Mutations in a minibinder designed against the bacterial addiction module toxin RelE

Target sequence: MQTVIETEEYLKDAKRVGLSEQERMSIVEYFARHPDAGDEIQGTGGARKVRFAGKGKGKRGGYRVITFFSGTDIPVFLLNVFAKNERIDLSQAERNELKVILGTLAAAYRRKRAR

Starting binder sequence: MVEYKEYRPKSLKELVELFEKAERVFLSRDGYLFFDMPDEIPIKVRIRGYPPDEPVNPEIKVYSEEEIEEYFRRRRQ

The predicted pose of the binder on its target:
């Protein structure tokens, strides 16, 4: 199972969306088992999007989780979460910026981790 | 006793800046990232997520609090 890190932005989003602690734990456990899940967001260098059902309801859209998966040697990062009624359209400029940031994160983590 | 500065990055960009500035980074079993900073006391960042005390991908190294404290103690010598 993979290490999963909830970023501060993700935690703020989770509170805004109203995810319960149990829902947060379920999402973390899901990505620990399926670190490369979801559809890659083109031009971002590894950001992915996965849809999850809301509180206790079926799999009909509840929220969408944005993650970063770069490989098995780096933790999966949970970047953001949005409710189904929130619009998530990244411009090409935003995708390019994300690609730079995520590429830098992956390179820095690999270079700076203690062995 | 090793002194740490606890810091909470407010954005992904701030987190990445810590990774870039640090000389080494440790993922601790108790749920922290520890950053070995040049010319500063070490910074620790609370992480949340899948706890490192379970079996993880062997390519991701996780350290005990004692191992990390020993590393930083030796650097002060």
């Amino acid at each position: 199972m993979q290490t999963v890190i909830e970023t501060e932005e993700y935690l703020k989003d989770a509170k805004r969306v109203g995810l319960s602690e149990q829902e947060r734990m379920s999402i973390v456990e899901y990505f620990a088992r399926h670190p490369d899940a979801g559809d890659e967001i083109q031009g971002t260098g590894g950001a992915r999007k996965v849809r999850f059902a809301g509180k206790g309801k079926g799999k009909r859209g509840g929220y969408r989780v944005i993650t970063f998966f770069s490989g098995t040697d780096i933790p999966v990062f949970l970047l953001n979460v949005f409710a189904k009624n929130e619009r998530i359209d990244l411009s090409q400029a935003e995708r390019n910026e994300l690609k730079v940031i995520l590429g830098t994160l992956a390179a820095a983590y690999r270079r700076k981790r203690a062995r | 006793m090793v002194e740490y500065k606890e810091y909470r990055p407010k954005s992904l960009k701030e987190l990445v800046e810590l990774f870039e500035k640090a000389e080494r980074v440790f993922l601790s079993r108790d749920g922290y990232l520890f950053f070995d900073m040049p010319d500063e006391i070490p910074i620790k960042v609370r992480i949340r997520g899948y706890p490192p005390d379970e079996p993880v991908n062997p390519e991701i190294k996780v350290y005990s609090e004692e191992e990390i404290e020993e590393y930083f103690r030796r650097r002060r010598q």

All structures and binding effects described here were predicted by computation, and none was measured.

(1) Y50D left predicted binding about the same. In a binder loop, Tyr50 had rested against target Met1, Val28 and Ala32 and formed a backbone hydrogen bond with Val4, whereas the small, charged Asp50 kept no lasting contact. The backbone bond to target Glu6 shifted from binder Arg48 to Ile47. The aromatic ring appeared dispensable, and the starting design remained the incumbent.

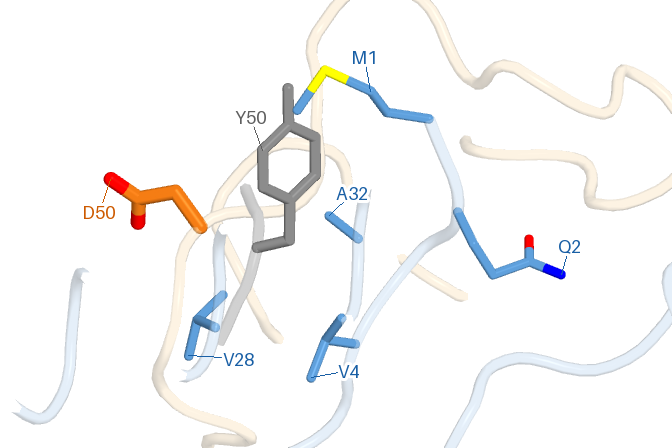
Y50D beside target Met1, Val4, Val28 and Ala32, with the old side chain gray, the new one orange and target residues blue. Only one of the repeated predictions is pictured each time, with dashes for its possible hydrogen bonds; only those that persist from model to model count as bonds in the text.

(2) Y63F was predicted to improve binding and became the incumbent. Both rings lay against target Ala114 from a loop of the binder, so the contacts did not explain the gain. Removing the hydroxyl may have suited the nonpolar alanine.

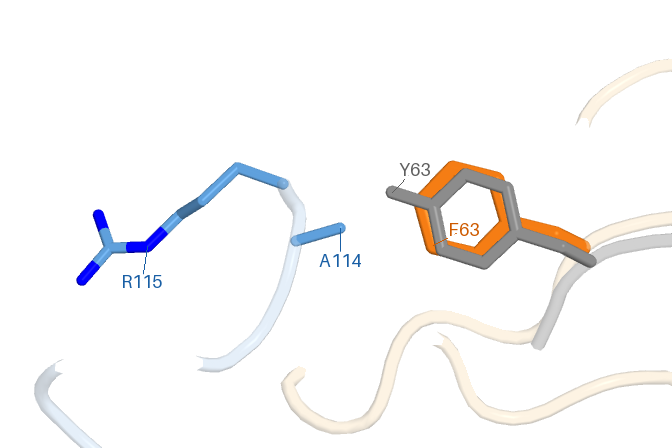
Y63F near target Ala114 and Arg115.

(3) A22E was far less likely to bind, by the model, and was discarded. Glu22 kept the loop's backbone hydrogen bond to target Lys112 and added side-chain contact with it, but binder Phe19 lost its own bond to that lysine. Despite the complementary charge, the longer side chain may have disturbed the backbone arrangement around Lys112.

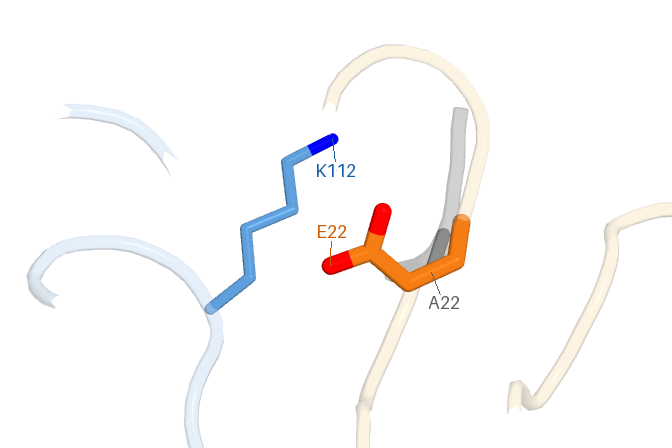
A22E beside target Lys112.

(4) L12S+F19I underperformed the incumbent in silico. In the binder's first helix, Ser12 traded leucine's hydrophobic contact with target Leu79 and Ile101 for hydrogen bonds to Glu9. Ile19 stayed against target Ala108 and Tyr109 and touched Lys112, but no longer reached Leu105. Reduced nonpolar coverage was a plausible cause, although neither mutation was tested alone.

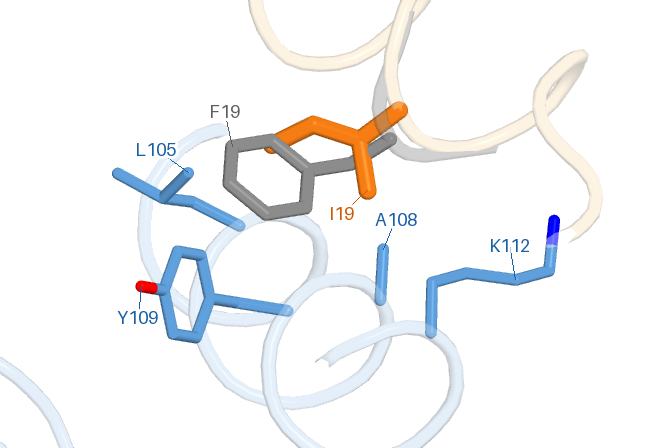
F19I among target Leu105, Ala108, Tyr109 and Lys112.

(5) For R24K+F26W, the predicted effect was neutral, and the incumbent stood. Both positions in the binder's first strand contacted target Ala114 before and after. Conserving the positive charge and the aromatic character apparently sufficed there.

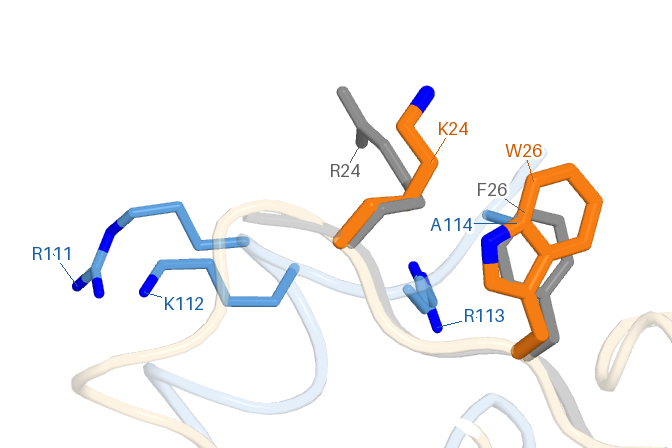
R24K+F26W alongside target Arg111 to Ala114.

(6) E20Y+F63Y was expected to be a weaker binder and was dropped. At the end of the first helix, Tyr20 kept the backbone bond to target Lys112 but lost glutamate's contact with Thr104. Tyr63 hydrogen-bonded to the backbone of target Ala114 and Arg115, yet it reversed the favorable mutation of variant 2 and so probably contributed to the decline.

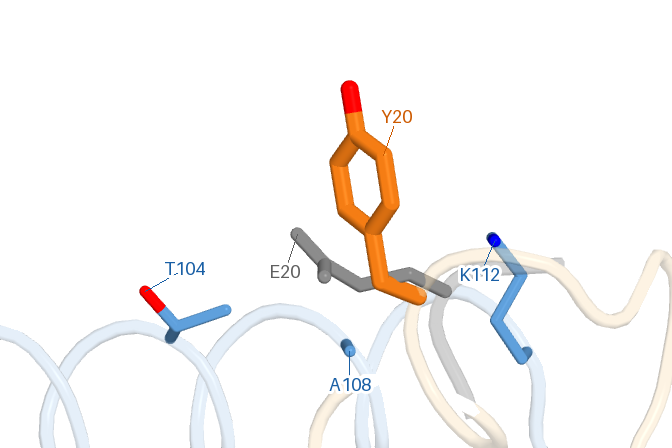
E20Y near target Thr104, Ala108 and Lys112.

(7) R48Y+I60L outperformed the incumbent in silico and replaced it. Both mutations lay in binder loops. Tyr48 preserved the backbone bond to target Glu6 and the contact with Leu11, while removing a positive charge that had sat close to target Arg24. Leu60 stayed against target Ile74 and Pro75 and exchanged Asp73 for Tyr109. Relief of repulsion, a better hydrophobic fit, or both could have accounted for the gain.

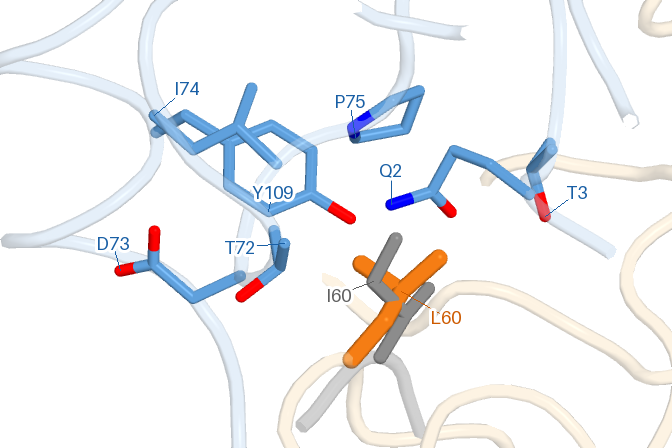
I60L near target Asp73, Ile74, Pro75 and Tyr109.

(8) P9I+F63G was predicted to impair binding severely and was rejected. The model could not place this variant reliably on the target. Binder Pro9 had only grazed target Glu8, whereas Phe63 had lain against Ala114 and Arg115. Glycine removed that ring, and replacing the rigid proline may also have loosened the loop before the first helix.

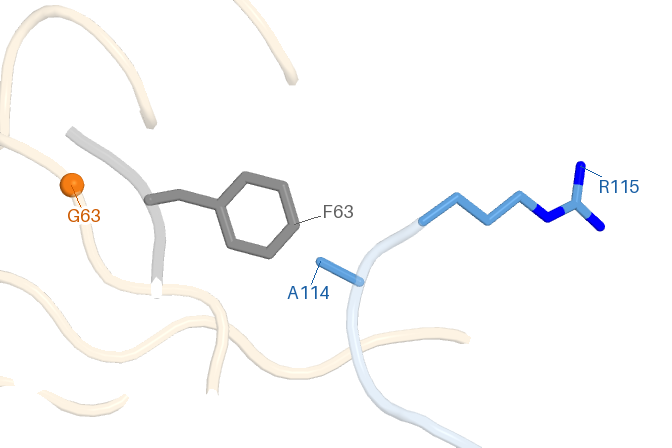
F63G near target Ala114 and Arg115.

(9) V56A+N57S made no appreciable difference to predicted binding and was not retained. In the binder loop, Ala56 withdrew almost entirely from target Met1. Ser57 preserved asparagine's hydrogen bond to the backbone of target Thr72 and added a backbone bond with Met1, suggesting that another small polar residue could serve here.

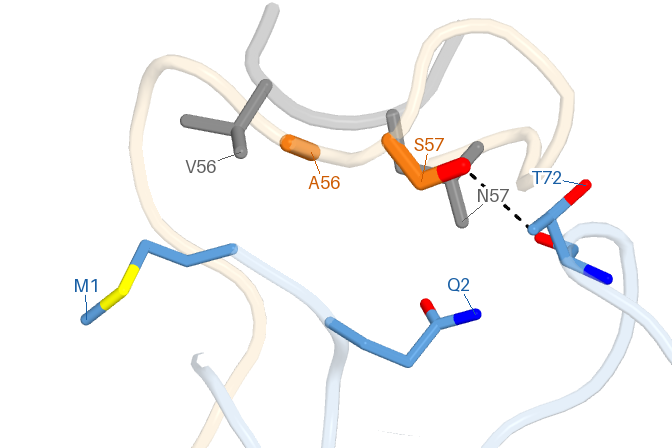
V56A+N57S near target Met1, Gln2 and Thr72.

(10) The predicted effect of V16K+L60W was strongly negative, so the incumbent was kept. Lys16 touched the same target residues as valine, Ile101, Thr104 and Leu105, but brought a charge from the binder helix onto a largely nonpolar patch. Trp60 lost target Ile74, reached Thr3 and hydrogen-bonded to Tyr109. The cost of burying the lysine or of accommodating the bulky indole may have outweighed these new interactions.

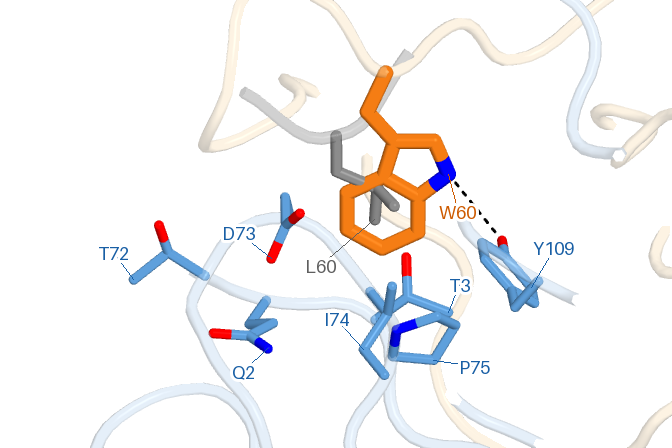
L60W among target Thr3, Ile74, Pro75 and Tyr109.

(11) F19Y+G49D was expected to be a much weaker binder and was set aside. Tyr19 kept phenylalanine's contacts and also reached target Leu105. In the loop, Asp49 formed a salt bridge with target Arg24 but sat close to the like-charged Glu6, to which Gly49 had hydrogen-bonded. Binder Tyr48 also lost its bond to Glu6 and its contact with Leu11. These changes pointed toward Asp49, although a penalty from the added hydroxyl could not be excluded.

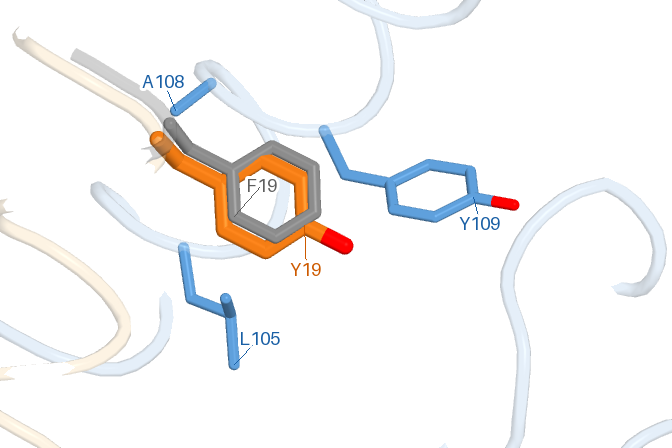
F19Y beside target Leu105, Ala108 and Tyr109.

(12) L27F+Y50F was less likely to bind, by the model, and was not adopted. In the first strand, Phe27 made fuller contact with target Thr3 than leucine had. Phe50 kept the backbone bond with target Val4, but lay against Thr3 instead of Met1, Val4, Val28, Glu29 and Ala32. Because variant 1 had tolerated losing the Tyr50 contacts, crowding by two rings near Thr3 was another possible explanation.

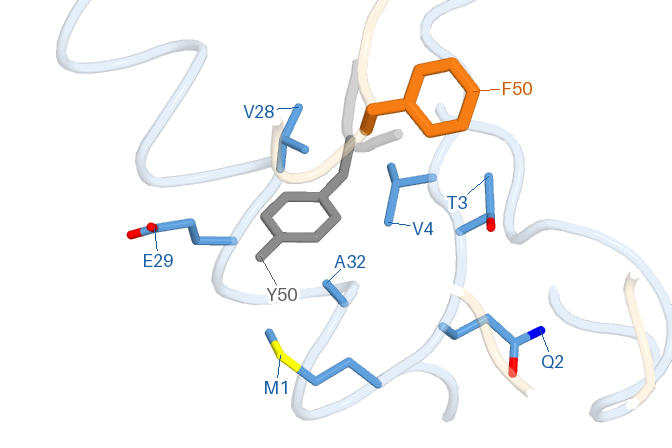
Y50F near target Met1, Thr3, Val4, Val28 and Ala32.

(13) L12A+E20P fell far below the incumbent in silico and was discarded. Ala12 scarcely reached target Glu9 and Ile101, both of which leucine had engaged. Pro20 retained the backbone bond to target Lys112, lost Thr104 and may have strained the end of the helix. The result was consistent with variants 4 and 6, though neither position was isolated.

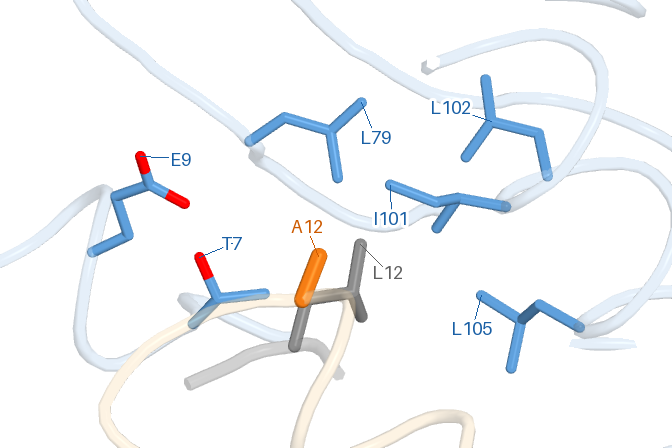
L12A near target Glu9, Leu79 and Ile101.

(14) E23D+P51V was expected to be a stronger binder and became the incumbent. Before and after, strand position 23 made only marginal contact with target Lys112, as did loop position 51 with Thr3, so their own contacts did not explain the result. Nearby, binder Pro52 gained target Met1 and Gln2 and binder Leu27 gained Thr3, while Tyr50 lost some contacts. A repositioning of the loop may have helped.

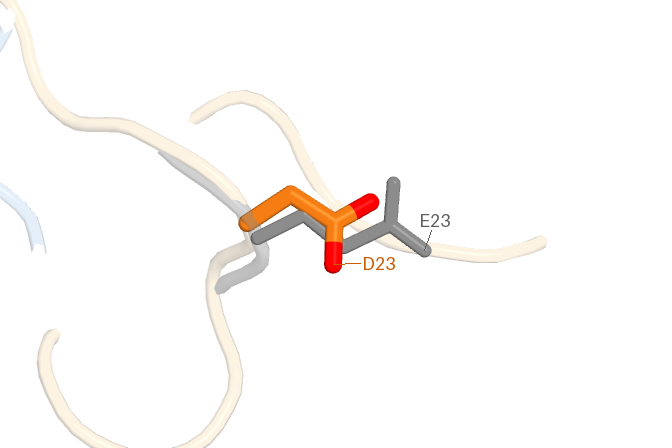
E23D, with no target residue close enough to be drawn.

(15) With F19L+P52A, predicted binding was essentially unchanged, and the incumbent remained. Leu19 lost target Ala108 but held Tyr109 and the backbone bond to Lys112. Ala52 still touched target Met1 and Gln2 and now hydrogen-bonded to Thr3 through its backbone. At least in this pairing, an aliphatic side chain could stand in for the ring at position 19.

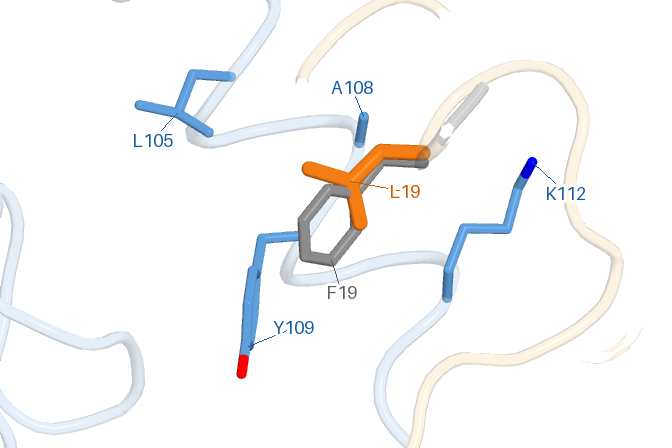
F19L among target Leu105, Ala108, Tyr109 and Lys112.

(16) R8K+N57R was predicted to impair binding and was dropped. In the loop preceding the first helix, Lys8 lost arginine's salt bridge with target Glu8. Arg57 made no persistent contact, whereas asparagine had hydrogen-bonded to target Thr72 and touched Asp73. Either loss could have mattered, and arginine may have been too long for a site that had accepted serine.

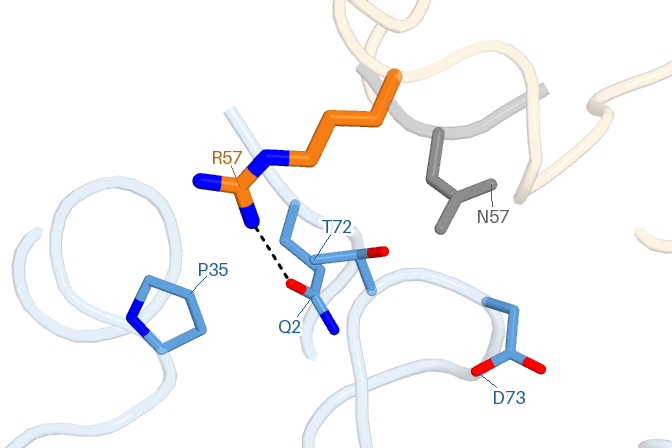
N57R near target Gln2, Thr72 and Asp73.

(17) By the model, V25E+E59D was far less likely to bind, and it was rejected. No dependable bound arrangement emerged. Binder Val25 had rested against target Lys112 and formed backbone bonds with Lys112 and Ala114, while Glu59 had made salt bridges with target Arg113 and Arg115. Glutamate, which favors strands less than valine does, may have disrupted the pairing, and the shorter aspartate may have fallen short of the arginines.

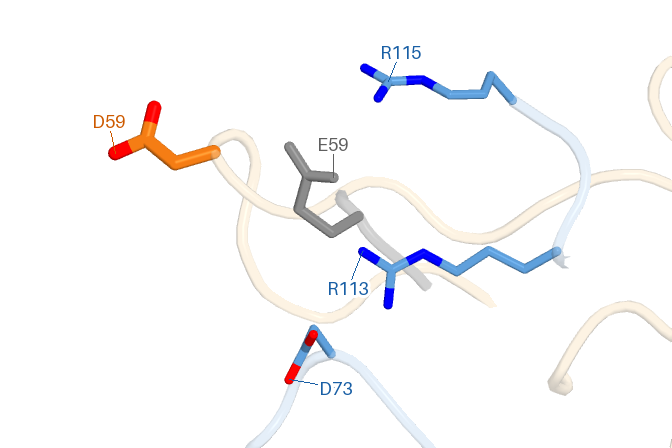
E59D laid onto the earlier design's pose, near target Asp73, Arg113 and Arg115.

(18) E59Q alone had no clear predicted effect and was not carried forward. Gln59 kept the loop's backbone bond to target Arg113 but lost the salt bridges with Arg113 and Arg115. The charge therefore seemed dispensable, which made V25E the likelier cause of the decline in variant 17, although aspartate was never tested alone.

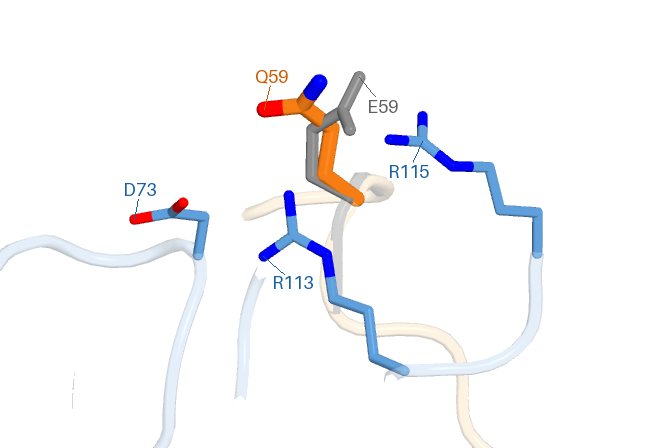
E59Q near target Asp73, Arg113 and Arg115.

The best design carried E23D+R48Y+P51V+I60L+Y63F. It was expected to be a much stronger binder than the starting design, and its interface was modelled with confidence.

Final binder sequence: MVEYKEYRPKSLKELVELFEKADRVFLSRDGYLFFDMPDEIPIKVRIYGYVPDEPVNPELKVFSEEEIEEYFRRRRQ

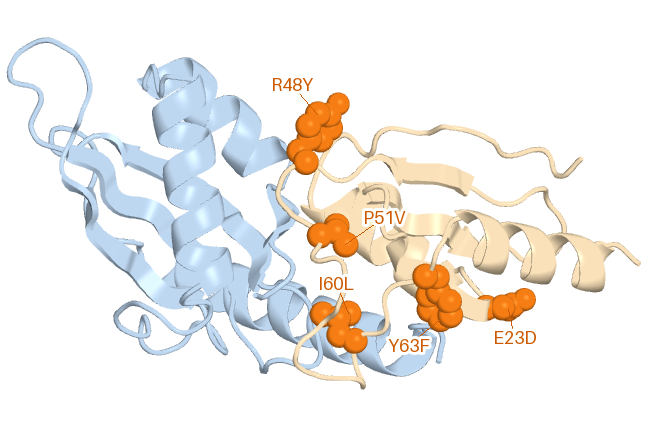
The final complex, with the target pale blue, the binder pale orange and side chains that differ from the start as orange spheres.

Overall, the predictions favored nonpolar side chains on the target's hydrophobic patches, supported by backbone hydrogen bonds near both ends of its chain. Binder Leu12, Val16 and Phe19 covered the target helix from Ile101 to Tyr109, with leucine tolerated at position 19. Val25 paired with target Lys112 and Ala114, Ala22 bonded to Lys112, and position 63 did better with phenylalanine than with tyrosine. A neutral Tyr48 followed by Gly49 suited target Glu6 and Leu11, and a medium-sized Leu60 suited Ile74, Pro75 and Tyr109. Arg8 opposite target Glu8 and a small polar residue at position 57, beside target Thr72, also appeared worth keeping, whereas the ring at binder position 50 and the charge at 59 seemed optional.

Among single mutations, the predictions clearly disfavored glutamate at binder position 22. Paired mutations argued, less directly, against shrinking Leu12 or Phe63, placing charges at 16, 25 or 49, putting tyrosine or proline at 20, and adding bulk at 27, 57 or 60.